User: The target is a DUF7480 domain-containing protein from Enterobacterales: MEMTWKFFLLIIPFLTGCVMEHNAYRVADVTLKDSQPCISVDNDPTLNDGQAKLLTLSLSARDAKGQMQEVWKQDSFDNPTYTIQAGQCIPVKYPFKGDDEYSVAVITAQPTDKVSTKRLWSRNFKINELTPK

The starting design is an 87-residue minibinder: GPNILDFKSKEELFAYVQQFGDEAVDNLVKQAVENPDDHEVISSLVDLLLVLVFQKDGNAIKMYKKAKERGEGHEVAFVFIFVLRDQ

A model of the two together, with the target as the first chain:
């Protein structure tokens, strides 16, 4: 008879956990370091000791017609090899132009549970509008 | 049409899409395409799309197609790639 009572109590923690962390979208940090964009992610419950695997980083630039076109990608979604660290710059070797508008999308996950730990981090930026780190 | 940020939950957004169909899809896609830098708008879109995909609701694909028709590039496409890949 007390098992149903204990089921009620277990449900309450799920509601508390849903307030801030069920959303899979995050804002990437983009700052200026050594005159280059430093793209990073903040700490998050899906990072284990501040770490997760980089599944994909996609960089797009806005063209003359106003559409974003992918200009660079690192896609290791099926076999990720790079470990990101919260607050540290993710390597992106691209010749950024100061007047261009860019969009970056980063997908991170724990390899042991990609579906539930997968997060999308994104940010639009221009080099000349970035704050130094 | 109602502003995506005026919905209090992803359940309300889902109900709005169920009730108004193509009109709701068009309205929400328009707002996302016009406000790609608004993190709250994009966050609300991600939440809705995850619900639609979980429910196997064809409006997720319809939203993607309408975003492409409006000329939207990678900003909205990032959301669909994230939601749809390996689901």
């Amino acid at each position: 008879m007390e098992m149903t009572w204990k089921f009620f109590l277990l449900i309450i923690p799920f509601l508390t956990g849903c307030v801030m962390e069920h959303n899979a979208y995050r804002v990437a940090d983009v700052t200026l370091k050594d005159s280059q964009p430093c793209i990073s992610v903040d700490n998050d419950p899906t990072l284990n000791d501040g770490q997760a695997k980089l599944l994909t980083l996609s960089l797009s630039a806005r063209d003359a017609k106003g559409q974003m076109q992918e200009v660079w990608k690192q896609d290791s979604f099926d076999n990720p090899t790079y470990t990101i660290q919260a607050g540290q710059c993710i390597p992106v070797k691209y010749p950024f132009k100061g007047d261009d508008e860019y969009s970056v999308a980063v997908i991170t996950a724990q390899p042991t549970d990609k579906v539930s730990t997968k997060r999308l981090w994104s940010r639009n930026f221009k080099i000349n509008e970035l704050t130094p780190k | 049409g109602p502003n995506i940020l005026d919905f209090k939950s992803k359940e309300e957004l889902f109900a709005y899409v169920q009730q108004f169909g193509d009109e709701a899809v068009d309205n929400l896609v328009k707002q996302a395409v016009e406000n790609p830098d608004d993190h709250e708008v994009i966050s609300s879109l991600v939440d809705l799309l995850l619900v639609l995909v979980f429910q196997k609701d064809g409006n997720a694909i319809k939203m993607y197609k309408k975003a492409k028709e409006r000329g939207e590039g990678h900003e909205v496409a990032f959301v669909f790639i994230f939601v749809l890949r390996d689901q």

Where do they meet?

Advisor: On the target's strands and adjoining loops. Binder helix 3 lies against target N23 and Y25, while helix 5 runs from target M68 across A105, I107 and L120 to D75 and F77. All structures and binding changes here are computed by a model, not measured.

User: Binder K10 in helix 1 grazes target H22. R85 in helix 5 forms a salt bridge with target D75, rests on F77 and makes a backbone hydrogen bond to K118. Is the K10Y, R85T variant a stronger or weaker binder than the start?

Advisor: Weaker, by prediction, so the start remains the current lead. The variant cannot be placed reliably on the target, though losing the salt bridge may contribute.

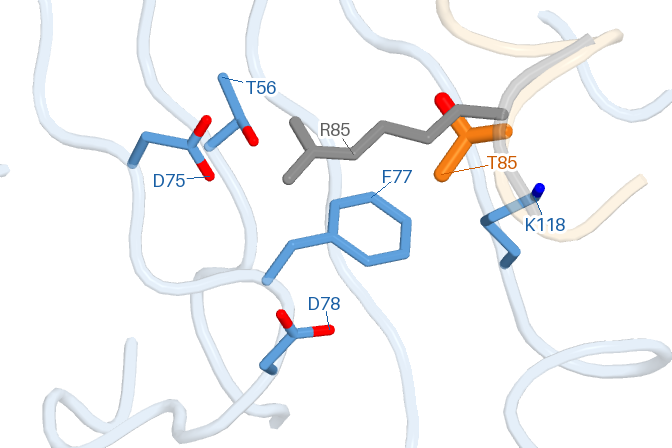
R85T near target D75, F77 and K118, with the old side chain gray, the new one orange and target residues blue. Only one of the repeated predictions is pictured each time, with dashes for its possible hydrogen bonds; the description keeps to bonds found in a majority of the models.

User: Binder H74 in helix 5 touches target S60, M68 and Q69. Is the binder improved by H74F with K10H?

Advisor: It appears so: predicted binding improves greatly, and this becomes the current lead. F74 lies against target S58, S60, M68, E70 and A105, while H10 has no lasting contact and binder R85 loses its backbone hydrogen bond. Phenylalanine probably suits the nonpolar methionine and alanine better than histidine does, though neither mutation is tested alone.

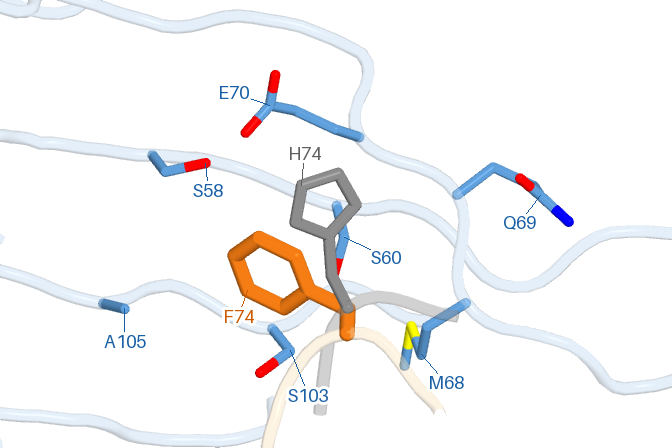
H74F among target S58, S60, M68, E70 and A105.

User: Binder V46 in helix 3 rests on target Y25. F82 in helix 5 nestles among target A24, I107, K118, R119 and L120, with a backbone hydrogen bond to K118. Would V46L with F82L be worth keeping?

Advisor: No, predicted binding declines sharply. No dependable binding arrangement emerges. Leucine may underfill the aromatic ring's space, crowd the valine's, or both.

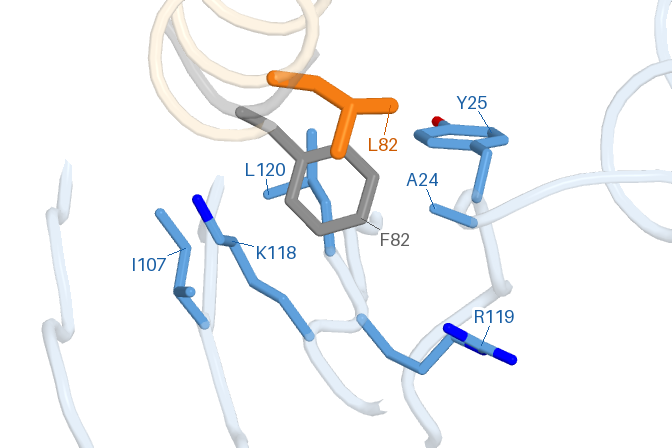
F82L beside target A24, I107, K118 and L120.

User: F74Y with F82A changes the binder's rings lying on target M68 and I107, respectively. Is binding increased, decreased or unchanged?

Advisor: Greatly decreased, in the model, and the new contacts are uncertain. Alanine removes most of a well-packed side chain, a plausible cost, but the effect of tyrosine's hydroxyl cannot be separated from it.

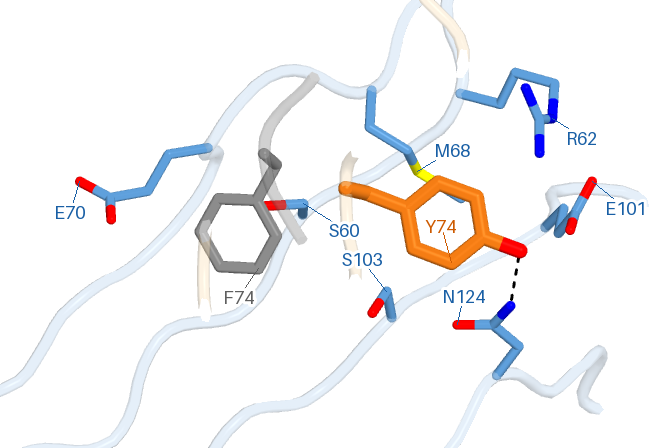
F74Y near target S60, R62, M68 and E70.

User: In the current lead, R85 pairs with target D75 and D78 and touches F77, while V46 still meets target Y25. What would you anticipate from V46E with R85M?

Advisor: A steep predicted decline. The model finds no convincing fit, but methionine cannot form salt bridges, and glutamate probably sits poorly in a nonpolar contact.

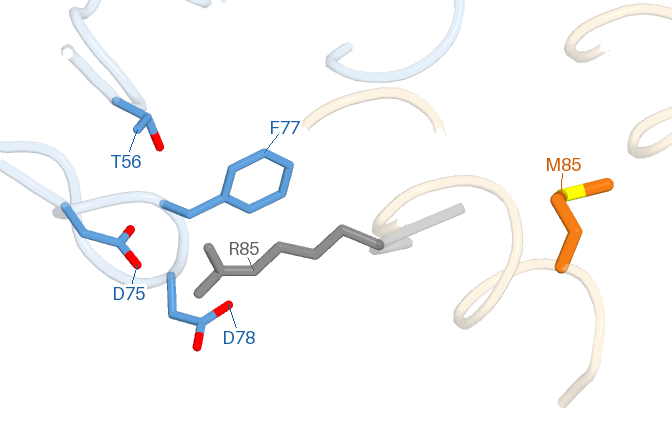
R85M near target D75, F77 and D78, with the variant overlaid on the earlier design's pose.

User: Binder E75 in helix 5 only skims target M68, S103 and N124. Is a variant with E75N, plus R85G at the salt-bridging arginine, stronger or weaker than the current lead?

Advisor: Much weaker, as computed. N75 hydrogen-bonds to target S103 and N124, but G85 keeps no stable contact. The new bonds apparently cannot make up for the arginine, and glycine may also loosen the helix.

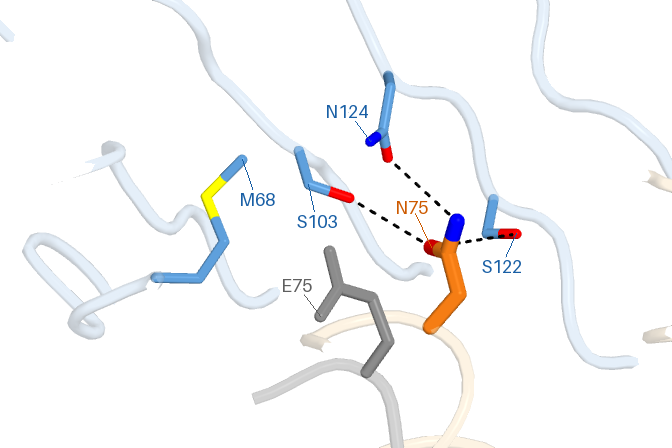
E75N beside target M68, S103 and N124.

User: Neither binder H10 nor I81, in helix 5, consistently touches the target. Does H10P with I81E improve the binder?

Advisor: It appears so; predicted binding improves, and both join F74 in the current lead. P10 rests against target H22, and E81 forms a salt bridge with target K73, despite the like charge of nearby D75. Binder E11 gains a hydrogen bond to target H22, D47 packs against that histidine, and V83 gains a backbone hydrogen bond to target K118. Either the new charge pair or the closer fit at the histidine could explain the gain.

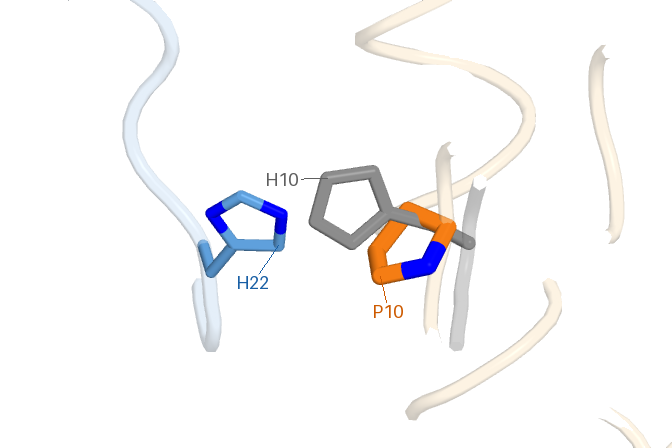
H10P next to target H22.

User: In binder helix 3, H39 hydrogen-bonds to target Y25 and lies against Y25 and V27, while L50 brushes target M20, A24 and K118. Would H39E with L50E be worth adopting?

Advisor: No, modelled binding falls a long way. E39 touches target Y25, R26 and V27 and bonds to the V27 backbone, and E50 hydrogen-bonds to target H22. However, the binder shifts, its P10 and E11 leave that histidine, and its S43 stops packing against target Y25. Accommodating the new charges seems to cost more than their bonds return.

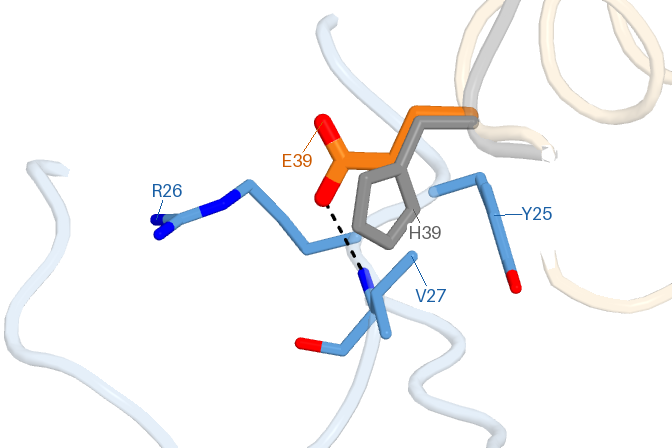
H39E with target Y25, R26 and V27, the old binder overlaid on the new pose.

User: H39I with R85H replaces the binder's histidine on target Y25 and its arginine at target D75 and D78. How would you classify the effect on binding?

Advisor: Strongly decreased, by prediction, with no trustworthy placement. Isoleucine's side chain cannot hydrogen-bond, and histidine is shorter than arginine and mostly neutral, so both sites may suffer.

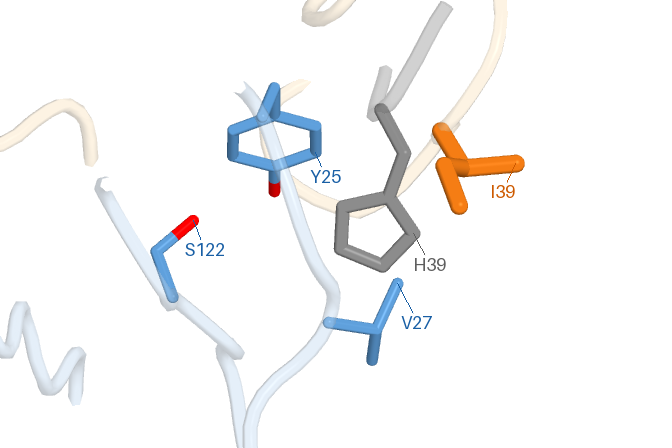
H39I near target Y25, V27 and S122.

User: Binder P10 sits against target H22. What would you expect from P10T, together with R85A at the salt bridges?

Advisor: A large decline in computed binding. T10 scarcely reaches target H22, and A85 still touches target F77 but pairs with neither aspartate. Binder D47, F54 and F74 also lose contacts. This suggests that touching the target's ring is insufficient, although losing proline may matter too.

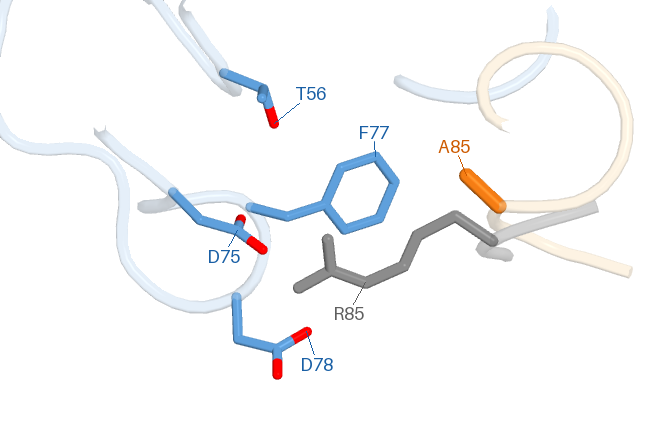
R85A beside target D75, F77 and D78.

User: Binder E75 now touches target M68 and hydrogen-bonds to N124. Binder F78, a helical turn along, covers target T56, S58, A105, I107 and L120. Is the E75Q, F78W variant stronger or weaker?

Advisor: Weaker, in the prediction. Q75 hydrogen-bonds to target S103 and N124, while W78 trades target T56, I107 and L120 for S103, V104 and S122. The binder moves, losing contacts with target H22. The bulkier ring may not fit where phenylalanine does.

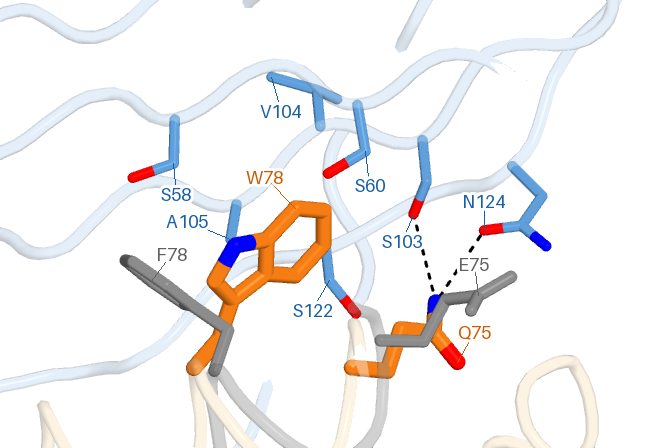
F78W and E75Q among target S58, S103, A105, S122 and N124.

User: Binder F74 now rests on target S58, S60, M68 and E70, and R85 still holds the target's aspartates. Is the binder improved by F74K with R85N?

Advisor: It appears not; predicted binding worsens greatly. K74 only grazes target Q67, M68 and Q69, and N85 has no steady partner. The binder shifts, and its H39, D47 and F78 shed contacts. Helix 5 probably loses its grip at both ends.

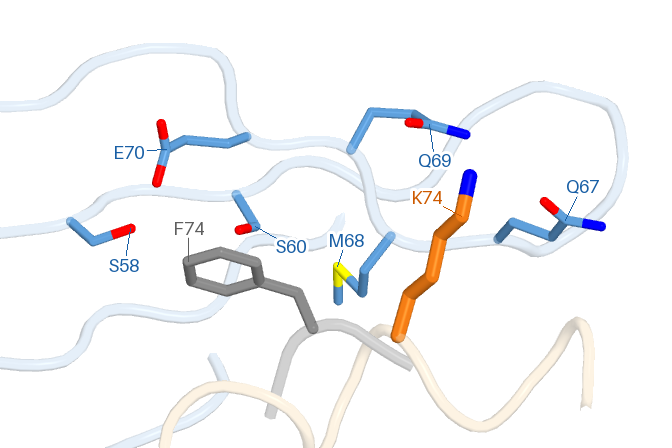
F74K near target S60, Q67, M68 and Q69.

User: Suppose R85N comes instead with P10L, replacing the proline on target H22. Is that worth keeping?

Advisor: No, computed binding drops steeply. L10 makes no lasting contact, and N85 touches target F77 without salt bridges. Binder E11 loses its bond to target H22, and binder V46 and F74 lose some packing. Both the missing charge and the looser hold on the histidine are plausible causes.

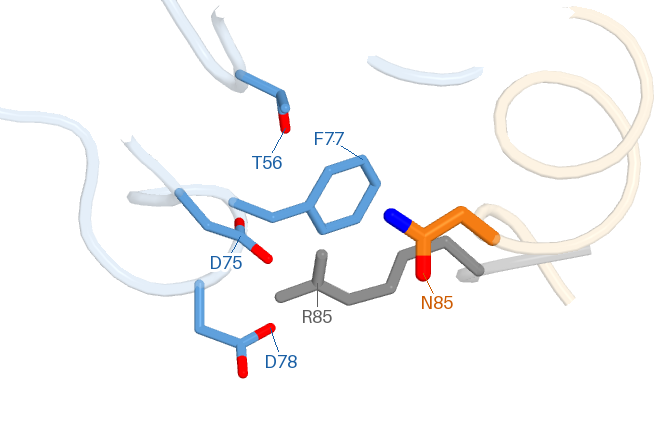
R85N beside target D75, F77 and D78.

User: F82Q with R85E alters the binder's ring between target I107 and L120 and its arginine at target D75 and D78. Is binding increased, decreased or unchanged?

Advisor: Heavily decreased, according to the model, which settles on no clear arrangement. Glutamine is probably too polar for that hydrophobic patch, and glutamate would be expected to repel the aspartates.

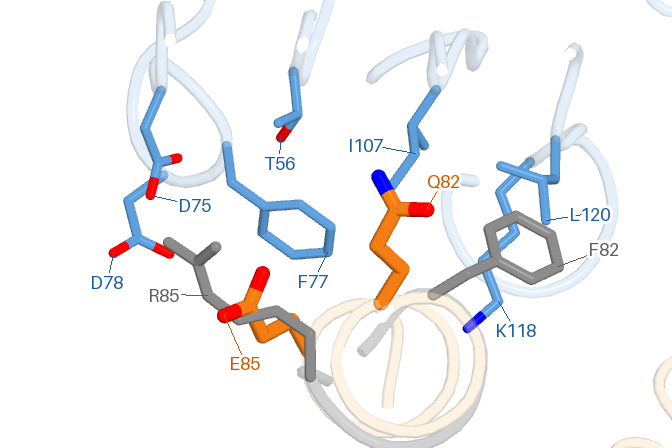
F82Q and R85E near target D75, D78, I107 and L120, with the variant overlaid on the earlier design's pose.

User: Binder D37, in a loop, lightly touches target N124, the hydrogen-bond partner of binder E75. What would you anticipate from D37E with E75Y?

Advisor: A major predicted decline. E37 packs against and hydrogen-bonds to target N124 but approaches the negative E101. Y75 rests on target S122, giving up M68 and N124. Binder V79 gains a contact while V46 and V83 lose some. Charge repulsion and tyrosine's bulk may both contribute.

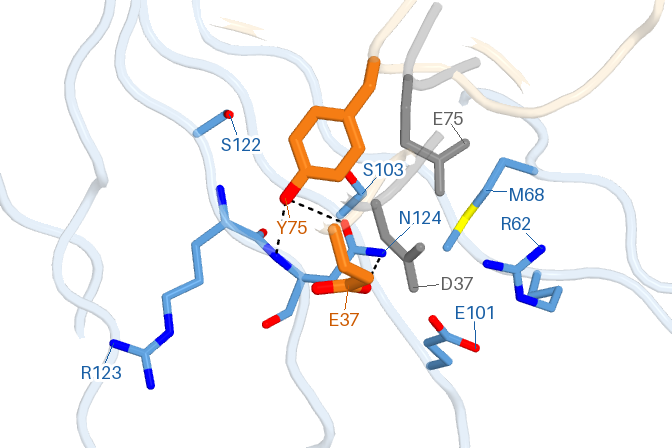
E75Y and D37E among target M68, E101, S122 and N124.

User: Binder E11 in helix 1 hydrogen-bonds to target H22, as binder H39 does to target Y25. Is the E11L, H39R variant stronger or weaker?

Advisor: Far weaker, as modelled. L11 reaches target I12 and T16, and binder D37 pairs with target R62, but R39 hardly meets target Y25. Binder V46 comes off target A24 and Y25, and binder D47 loses its bond to the A24 backbone. Helix 3 seems to be unseated, perhaps by the long arginine.

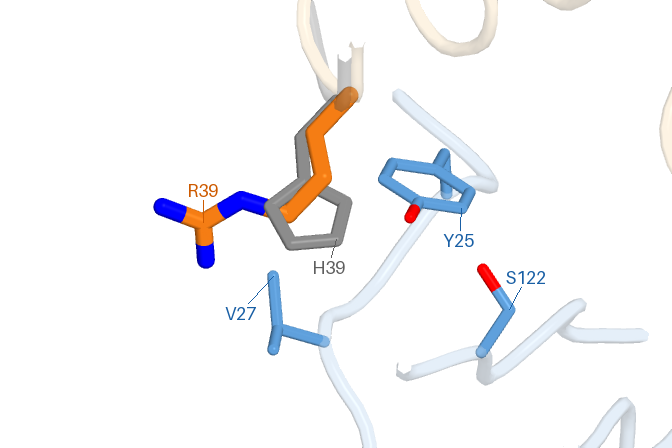
H39R near target Y25, V27 and S122.

User: Binder I42 in helix 3 leans on target Y25, and E72, in a loop, brushes target Q67. Does I42L with E72Q improve the binder?

Advisor: It appears not; predicted binding is about the same, so the current lead stands. L42 and Q72 keep the same contacts, probably because one swap preserves hydrophobic bulk and the other lies at the edge of the interface.

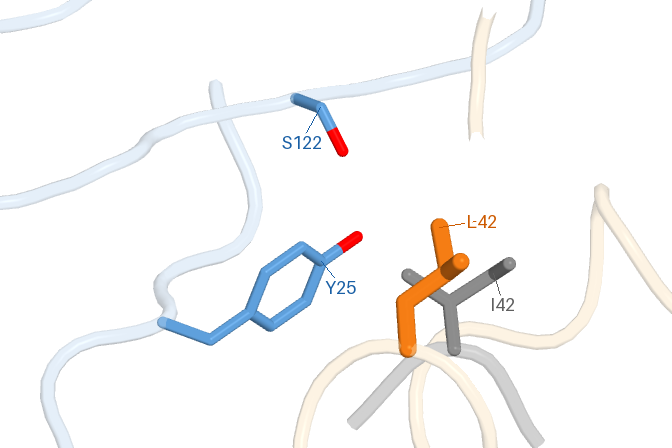
I42L beside target Y25 and S122.

User: Which design ranks best overall?

Advisor: The one carrying K10P, H74F and I81E relative to the start, with far better predicted binding and a confidently modelled interface: GPNILDFKSPEELFAYVQQFGDEAVDNLVKQAVENPDDHEVISSLVDLLLVLVFQKDGNAIKMYKKAKERGEGFEVAFVFEFVLRDQ

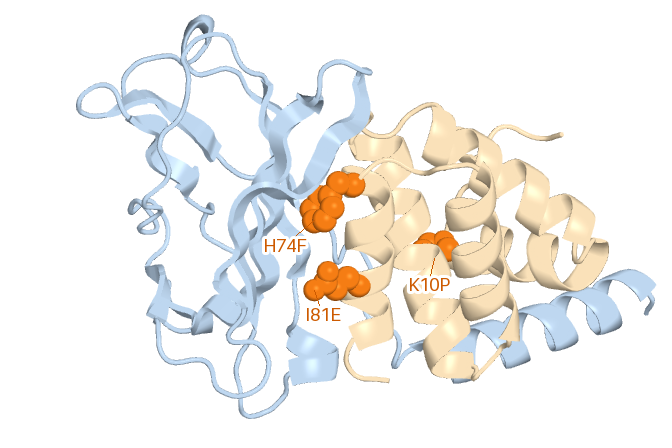
The whole final complex, with the target pale blue, the binder pale orange and the side chains that differ from the start as orange spheres.

User: What does this target want from a binder?

Advisor: Mutations come in pairs here, so individual roles are inferred. The predictions favor a row of phenylalanines on binder helix 5: F74 against target M68, with F78 and F82 over target I107 and L120. Beside them, they favor complementary charges, with binder R85 at target D75 and D78 and binder E81 at target K73, plus a hydrogen bond from binder E75 to target N124.

On helix 3, they favor surrounding target Y25 with a hydrogen-bonding H39, a compact nonpolar V46 and either isoleucine or leucine at 42. Binder P10, E11 and D47 hold target H22.

They disfavor variants that remove the positive charge at binder position 85, put smaller or polar residues at 82, enlarge 78, introduce charge at 46, 50 or 74, or replace H39 or E75. New hydrogen bonds are not predicted to pay off when existing packing or salt bridges are lost in exchange.